# Design review of a minibinder against a Bacteroidota DUF1203 domain-containing protein

The binder covers a surface of the target, a DUF1203 domain-containing protein from Bacteroidota, made of strands and the loops beside them. A hydrophobic patch of isoleucine, methionine and tyrosine lies among more polar groups, including several glutamines.

Target sequence: MRKFKIVPLSKEYAAQIRSTGTDSFGYAVIEQIATGLGPCRVSLKPFKKGIDTRLLISHSPFDIENPYNQPGPVFINKEEVEEYTDIHRFPPEIKANKKSFPLTLIGYSKEQLMVYTQQVGNDDVDELIPNLFDLHPEIDYLHARNAQACCYICKIERVSAPAL

The starting design is a helical minibinder of 89 residues: RKIFKMTAKELIDLVNEEPKKKKSPAVGALLNKLVIMYQYVDENGGEFSEETKFNFKQFAKKYEKAQKKYPFDPKITKVVEDLKKLFKI

Backbone model:
């Protein structure tokens, strides 16, 4: 079975925002005690409500100019956290909480157009992702979003299959 | 049971034409959300959570502002109106 790669926001990207107090679009970050689970887009772990401090930032989830490219709100932990490192597995704390994190997968082509969308529902997202990449060659990469809130969570990239 | 005649794939094709007209990234982001919400409603029809209702109301406000500035394809407008009826807005 082909594997995939989870791409969180980088630790370095978040550190630069913390040091300047401004996001990559020049807006001041908004600091708050977490009132929801997030997740943090660096660690891909839920916030502890009432305990963790989070930063609201504007972030573009696309690497290049794309017709869908608009900065959207995402949260990062105010305190330094480790990047999500288990990149060949969907973040288990998000996957396990289908009530708070109902997931939609959105496929984008190399031409940066939306070409696919599917709710994860009761499926195993770790099995669904490689199946989608295999069945849909037009998908260059996926985004994971909350299916109800529509907010961006992470990018999901293909991993090259071994030559046969 | 399917609620809508138009498939999510057909809606994706329809909404992809709007960004090609260089209307704006903001329009593209709105239409991205429309596809997500459309599929959600079509697959989970019936009762909607308070969060889903709230998210649709916020979307609808932004859509109406964008529609006034950038008139969308009538088929897209029809989809939004059908969703408004389902959410009783």
């Amino acid at each position: 079975m082909r594997k995939f790669k989870i791409v969180p926001l980088s630790k370095e990207y978040a550190a630069q925002i913390r040091s300047t107090g401004t996001d990559s679009f020049g807006y001041a970050v908004i600091e708050q005690i977490a009132t929801g689970l997030g997740p943090c887009r660096v660690s891909l772990k839920p916030f502890k409500k009432g305990i963790d401090t989070r930063l609201l930032i504007s972030h573009s989830p696309f690497d290049i100019e794309n017709p869908y490219n608009q900065p959207g709100p995402v949260f990062i932990n105010k305190e330094e956290v480790e990047e999500y490192t288990d990149i060949h597995r969907f973040p288990p704390e998000i996957k396990a909480n289908k009530k708070s994190f109902p997931l939609t997968l959105i496929g984008y082509s190399k031409e940066q157009l939306m070409v696919y969308t599917q709710q994860v529902g009761n499926d195993d997202v770790d099995e669904l992702i490689p199946n989608l990449f295999d069945l849909h060659p037009e998908i260059d990469y996926l985004h994971a979003r909350n299916a109800q809130a529509c907010c961006y969570i992470c990018k999901i990239e293909r991993v090259s299959a071994p030559a046969l | 049971r399917k609620i809508f005649k138009m498939t999510a794939k057909e809606l994706i094709d329809l909404v992809n034409e709007e960004p090609k007209k260089k209307k704006s990234p903001a329009v593209g982001a709105l239409l991205n959300k429309l596809v997500i919400m459309y599929q959600y409603v079509d697959e989970n029809g019936g009762e909607f959570s308070e969060e889903t209702k709230f998210n649709f109301k916020q979307f609808a406000k932004k859509y109406e502002k964008a529609q006034k500035k950038y008139p969308f394809d009538p088929k897209i407008t029809k989809v939004v109106e059908d969703l408004k009826k389902l959410f009783k807005i």

Its first helix lies against target residues L113 to T117 and the loop carrying Y68. Its second helix crosses from target Q70, over I106 and M114, to Q119 and the loop from A147 to C150. All structures and binding outcomes here are computed predictions, and none has been measured in an experiment. Each round makes one or two substitutions in the current lead, the best design up to that point.

Round 1. P25K leaves the ranking about where it was. In helix 2, the binder's proline only grazes target P67, Y68 and N69, whereas lysine reaches target E65 and forms a salt bridge. A backbone hydrogen bond from binder Q39 to target Q119 is lost, which may offset the gain. The starting design remains the current lead.

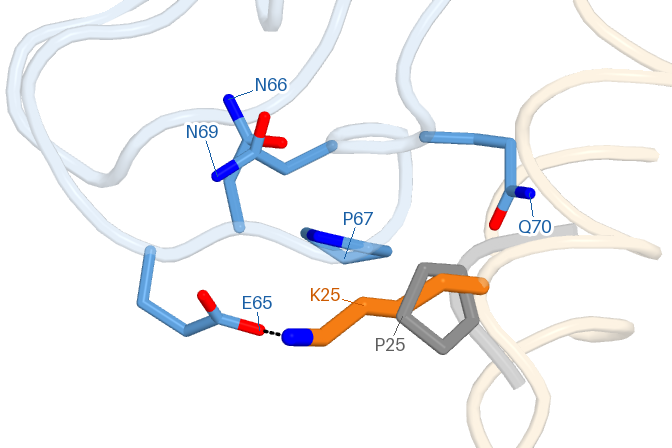
P25K beside target E65, P67 and N69, with the old side chain in gray, the new one in orange and target residues in blue. Only one of the repeated predictions is pictured each time, with dashes for its possible hydrogen bonds; the text follows the consensus of the predictions, so the two can differ.

Round 2. P25K with Y40R ranks lower and is dropped. Binder Y40, in helix 2, normally rests against target Q119, A147 and Q148 and hydrogen-bonds to Q148. The variant cannot be placed reliably on the target, so its contacts are unknown. Since P25K alone is neutral, the likely cause is trading the aromatic ring for a flexible, charged arginine, at least in this pairing.

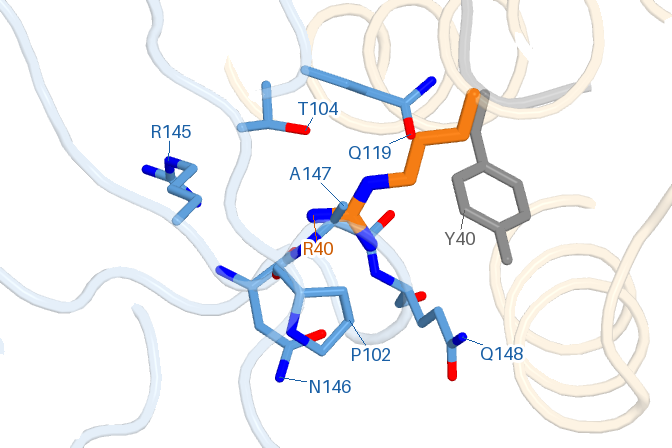
Y40R near target Q119, A147 and Q148, with the variant laid onto the earlier design's pose.

Round 3. Combining A8V with P25K is expected to hurt. Binder A8 sits in helix 1, just brushing target T117, and the variant again has no dependable binding geometry. Comparison with round 1 points to the valine, whose branched side chain may suit the helix less well, but there are no contacts to confirm this.

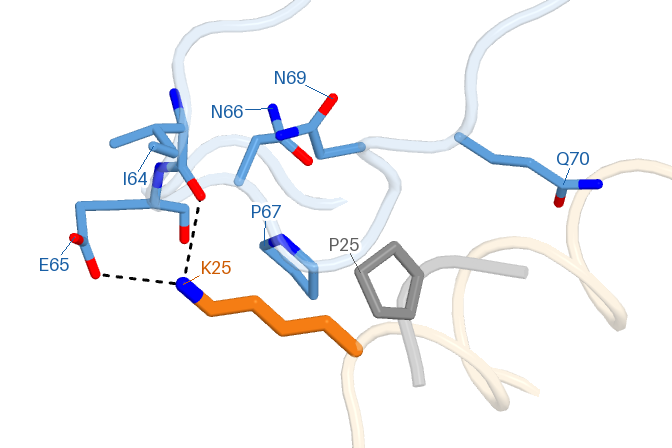
P25K with target I64, E65, P67 and N69.

Round 4. N16H ranks below the current lead. From helix 1, binder N16 hydrogen-bonds to target Y68 and to the backbone of target M114, linking separate loops. The larger histidine ring may be unable to match that geometry, although the variant's position is too uncertain to show it.

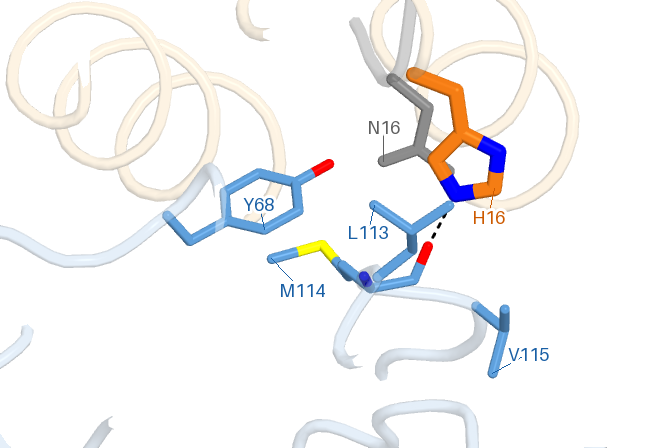
N16H among target Y68, L113, M114 and V115.

Round 5. N32L ranks far higher and becomes the current lead. In the middle of helix 2, the binder's asparagine touches target Y68 and M114 and hydrogen-bonds to target Y108. Leucine gives up that bond, keeps the packing and also reaches target I106. A nonpolar side chain probably suits this hydrophobic patch better than an amide, which is costly to remove from water. The gain comes despite lost contacts between binder V35 and target T117 and between binder Q39 and target Q119.

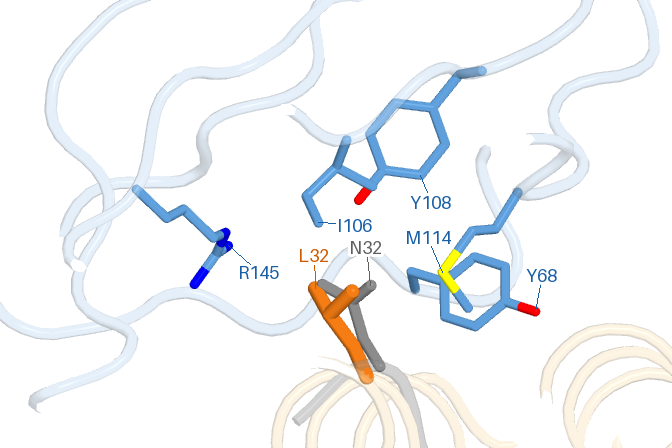
N32L with target Y68, I106, Y108 and M114.

Round 6. A29L is expected to hurt, so alanine stays. Either side chain at this helix 2 position rests on target Q70, and the only other change is a new contact from binder L32 to target R145. The contacts do not explain the drop, though a bulky hydrophobic group may be a poor neighbor for the polar glutamine.

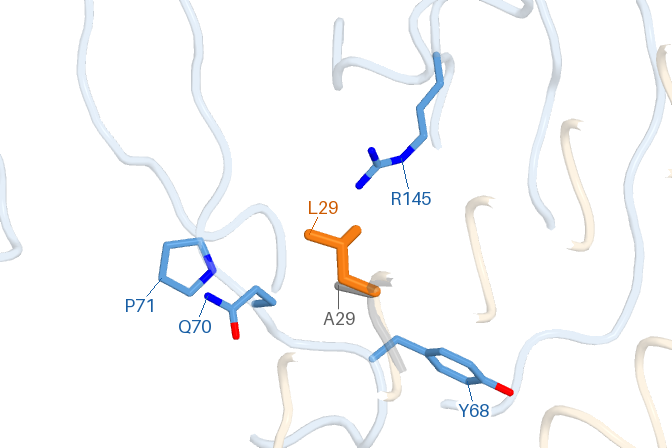
A29L near target Y68, Q70, P71 and R145.

Round 7. Together, S49T and K62Q rank higher, and both are carried forward. In the binder loop before helix 3, threonine keeps serine's hydrogen bond to target Q148 and adds packing against it, plausibly through its extra methyl group. Binder E51 gains contact with target Q148 and A149, while binder E43 loses its packing on target Q119. Binder position 62, in helix 3, has no lasting target contact before or after. The visible changes suggest S49T matters, but neither substitution is tested alone.

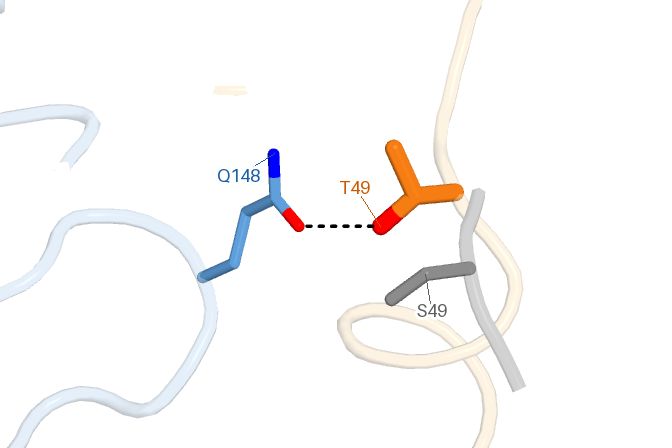
S49T beside target Q148.

Round 8. G28N makes no real difference and is not kept. The helix 2 glycine hardly reaches the target, while asparagine hydrogen-bonds to the backbone of target P67 and N69 and lies against Y68. Other contacts shift in both directions, and the losses include the hydrogen bonds from binder N16 to target Y68 and from binder N44 to target Q119. The interface seems to exchange one set of interactions for another.

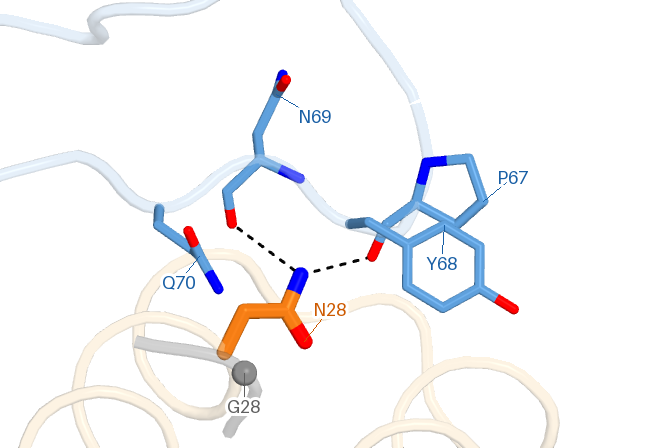
G28N along target P67, Y68, N69 and Q70.

Round 9. With K20E, the design ranks lower. Binder K20, in helix 1, leans on target L113, probably through the hydrocarbon part of its side chain, and the shorter glutamate holds no consistent contact. Packing also disappears between binder P19, L32 and I36 and target P67, I106 and T104, respectively, suggesting a wider loosening of the fit.

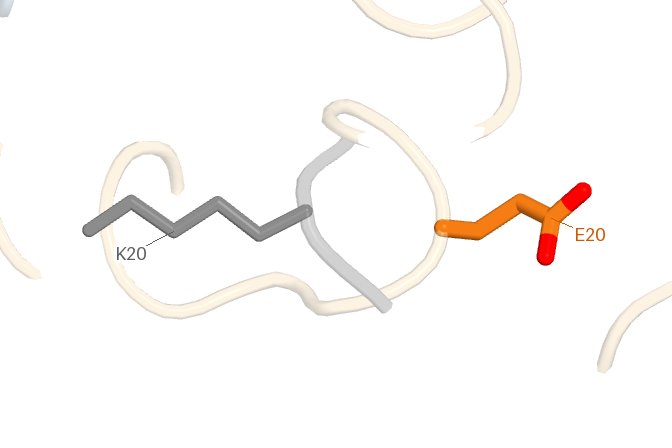
K20E with the old binder laid onto the new pose and no target residue close enough to be drawn.

Round 10. A26T plus I36V, both in helix 2, is expected to hurt. Threonine turns a glancing contact with target Q70 into a hydrogen bond. Valine keeps isoleucine's contacts with target T104, A147 and C150 but no longer reaches I106. Thinner coverage of the hydrophobic patch may outweigh the new bond, although the two effects cannot be separated.

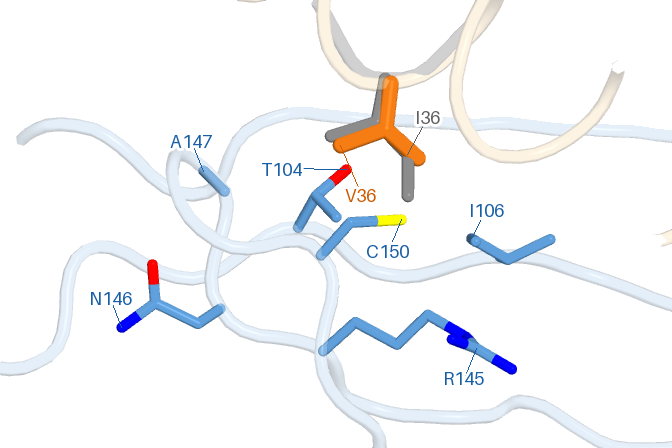
I36V among target T104, I106, A147 and C150.

Round 11. The pair N16H and E43T ranks far lower. Histidine still touches target L113 but lacks asparagine's hydrogen bonds to target Y68 and the M114 backbone. Threonine, late in helix 2, packs more closely on target Q119 than glutamate does, while binder Y40 loses its hydrogen bond to target Q148 and binder T52 gains one. Round 4 suggests that histidine accounts for some of the damage, and the share due to E43T is unknown.

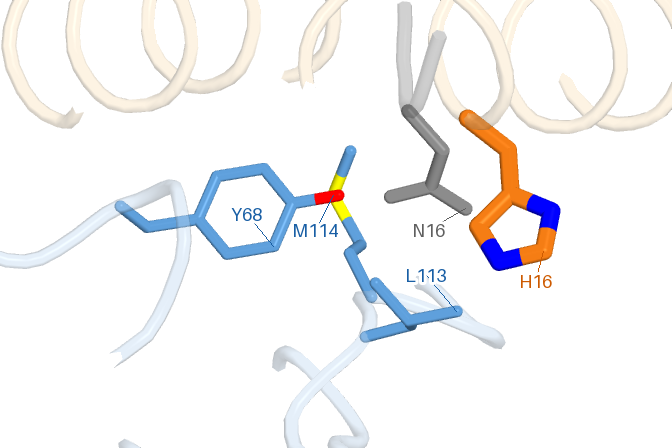
N16H with target Y68, L113 and M114.

Round 12. A29L, now tried with S49T and K62Q present, again ranks lower. Leucine contacts only target Q70, as alanine does, and binder E51 loses touch with target A149. The cause remains unclear, but the repeated result supports keeping alanine here.

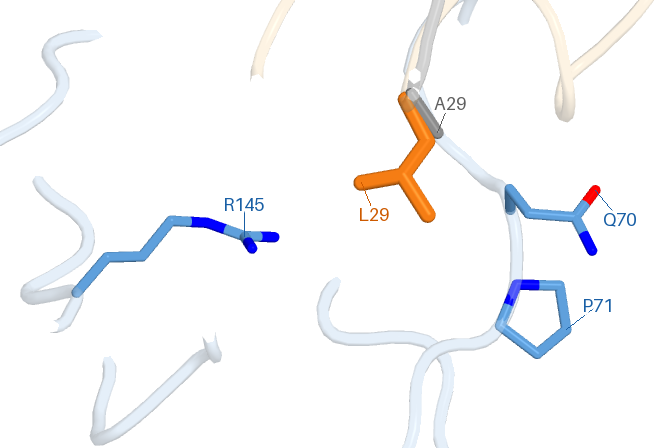
A29L beside target Q70, P71 and R145.

Round 13. P19A with N55S is expected to help greatly, and this variant becomes the current lead. In helix 1, alanine keeps proline's contact with target Y68 but not with P67. In helix 3, serine retains asparagine's hydrogen bond to the backbone of target Q148 and gives up packing on A149. Binder I36 also loses contact with target T104, so the contacts do not account for the gain. Replacing proline restores a backbone amide hydrogen and may steady helix 1, but neither substitution can be credited alone.

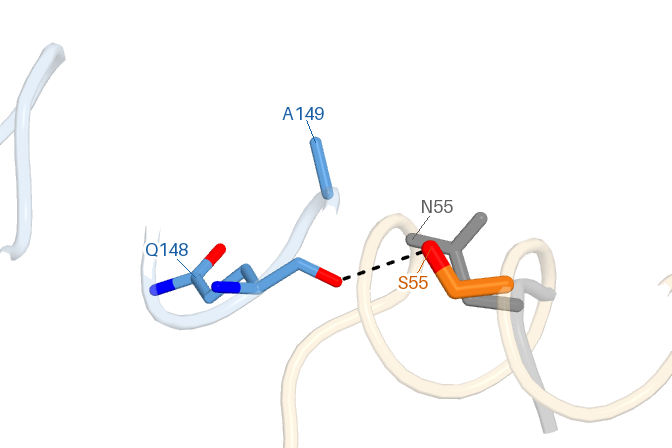
N55S next to target Q148 and A149.

Round 14. P25K and T52G together rank lower. Lysine keeps proline's packing on target N69 and Q70 and adds the salt bridge to target E65. Binder position 52 only skims target Q148 with either residue, but neighboring binder E51 loses its contacts with target Q148 and A149. Glycine may loosen helix 3, a reading consistent with P25K being neutral in the starting design.

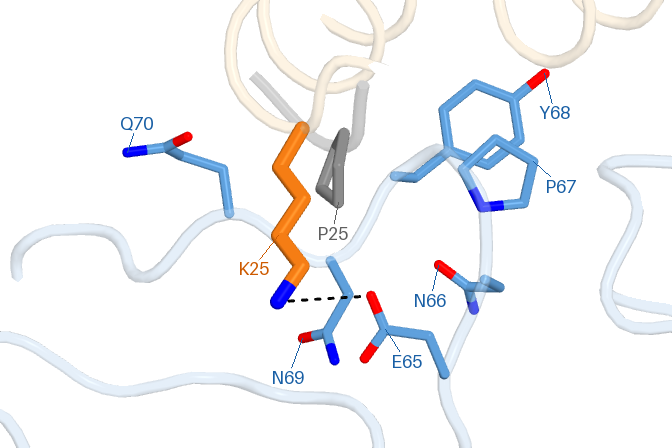
P25K near target E65, N69 and Q70.

Round 15. V15A with N16D ranks about level with the current lead. In helix 1, alanine loses most of valine's contact with target Y68. Aspartate preserves the hydrogen bonds to target Y68 and the M114 backbone, adding a backbone hydrogen bond to Y68 and packing on M114. The substitutions may cancel or may each matter little, and neither is kept.

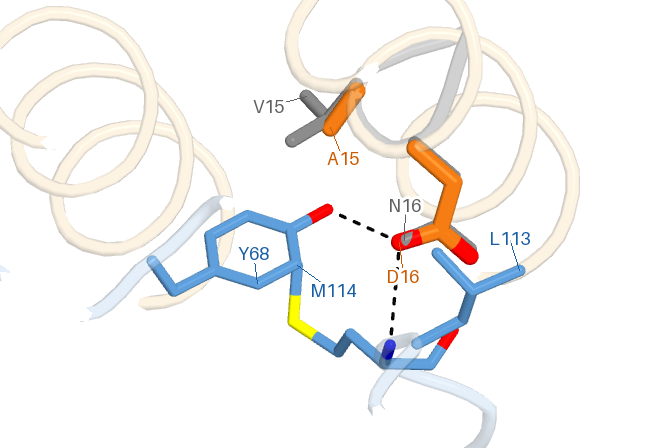
N16D and V15A with target Y68, L113 and M114.

Round 16. N16D alone is expected neither to help nor to hurt, and the current lead stands. Aspartate makes the same contacts as in round 15, and the matching outcomes imply that V15A costs little in that setting. Set against histidine, this result suggests that binder position 16 depends more on compact shape and hydrogen bonding than on charge.

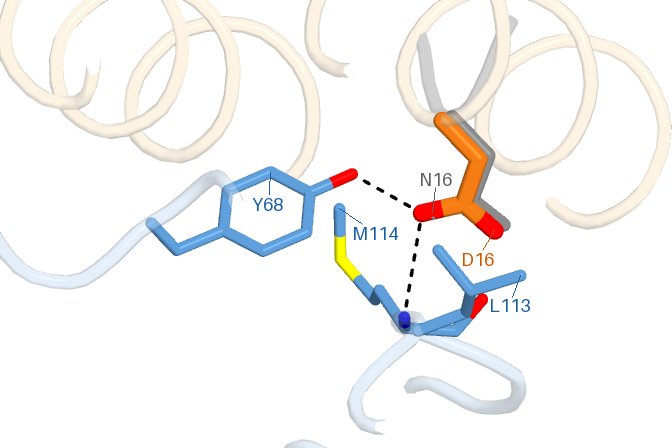
N16D beside target Y68, L113 and M114.

Round 17. P25F with Y40L is expected to hurt badly. Phenylalanine adds target E65 to proline's contacts with N69 and Q70. Leucine packs against target Q119, A147 and Q148 as tyrosine does, but cannot supply its hydrogen bond to Q148. Losing the tyrosine is a plausible cause and agrees with round 2, though placing phenylalanine against a polar loop may also contribute.

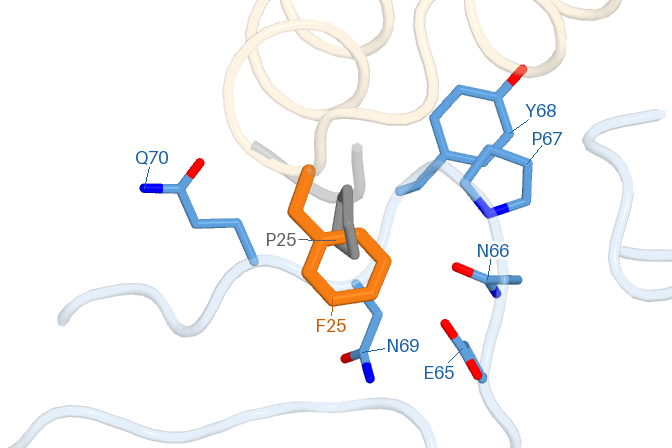
P25F with target E65, N69 and Q70.

The best design overall comes from round 13 and carries P19A, N32L, S49T, N55S and K62Q. It ranks far higher than the starting design, and its interface is predicted with confidence.

Final sequence: RKIFKMTAKELIDLVNEEAKKKKSPAVGALLLKLVIMYQYVDENGGEFTEETKFSFKQFAKQYEKAQKKYPFDPKITKVVEDLKKLFKI

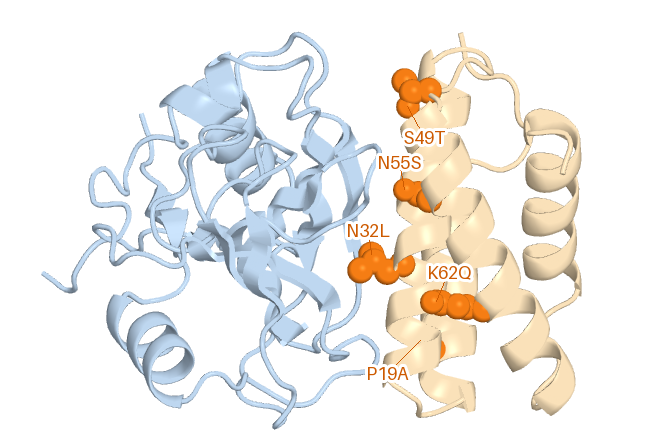
The whole final complex, with the target in pale blue, the binder in pale orange and side chains that differ from the start as orange spheres.

The predictions favor a hydrophobic center on helix 2, with binder L32, V35 and I36 covering target I106, M114 and C150, supported by binder I12 from helix 1. Leucine at position 32 is the clearest single gain. Around this center they favor well-placed hydrogen bonds: asparagine or aspartate at binder position 16 for target Y68 and M114, binder Q39 for target T117, and binder Y40, T49 and S55 for target Q148. They also favor lysine at binder position 20 against target L113 and alanine at position 29. Binder A19, T49 and S55 are worth keeping, although their support comes from paired substitutions.

The predictions argue against binder H16, E20 and L29. Less certainly, because these changes come in pairs, they disfavor replacing binder Y40, shortening I36, or introducing V8 or G52. Extra polar contacts from binder positions 25 and 28 to the target stretch from E65 to N69 bring no predicted benefit, so the priority is to cover the hydrophobic patch while preserving the hydrogen bonds on either side of it.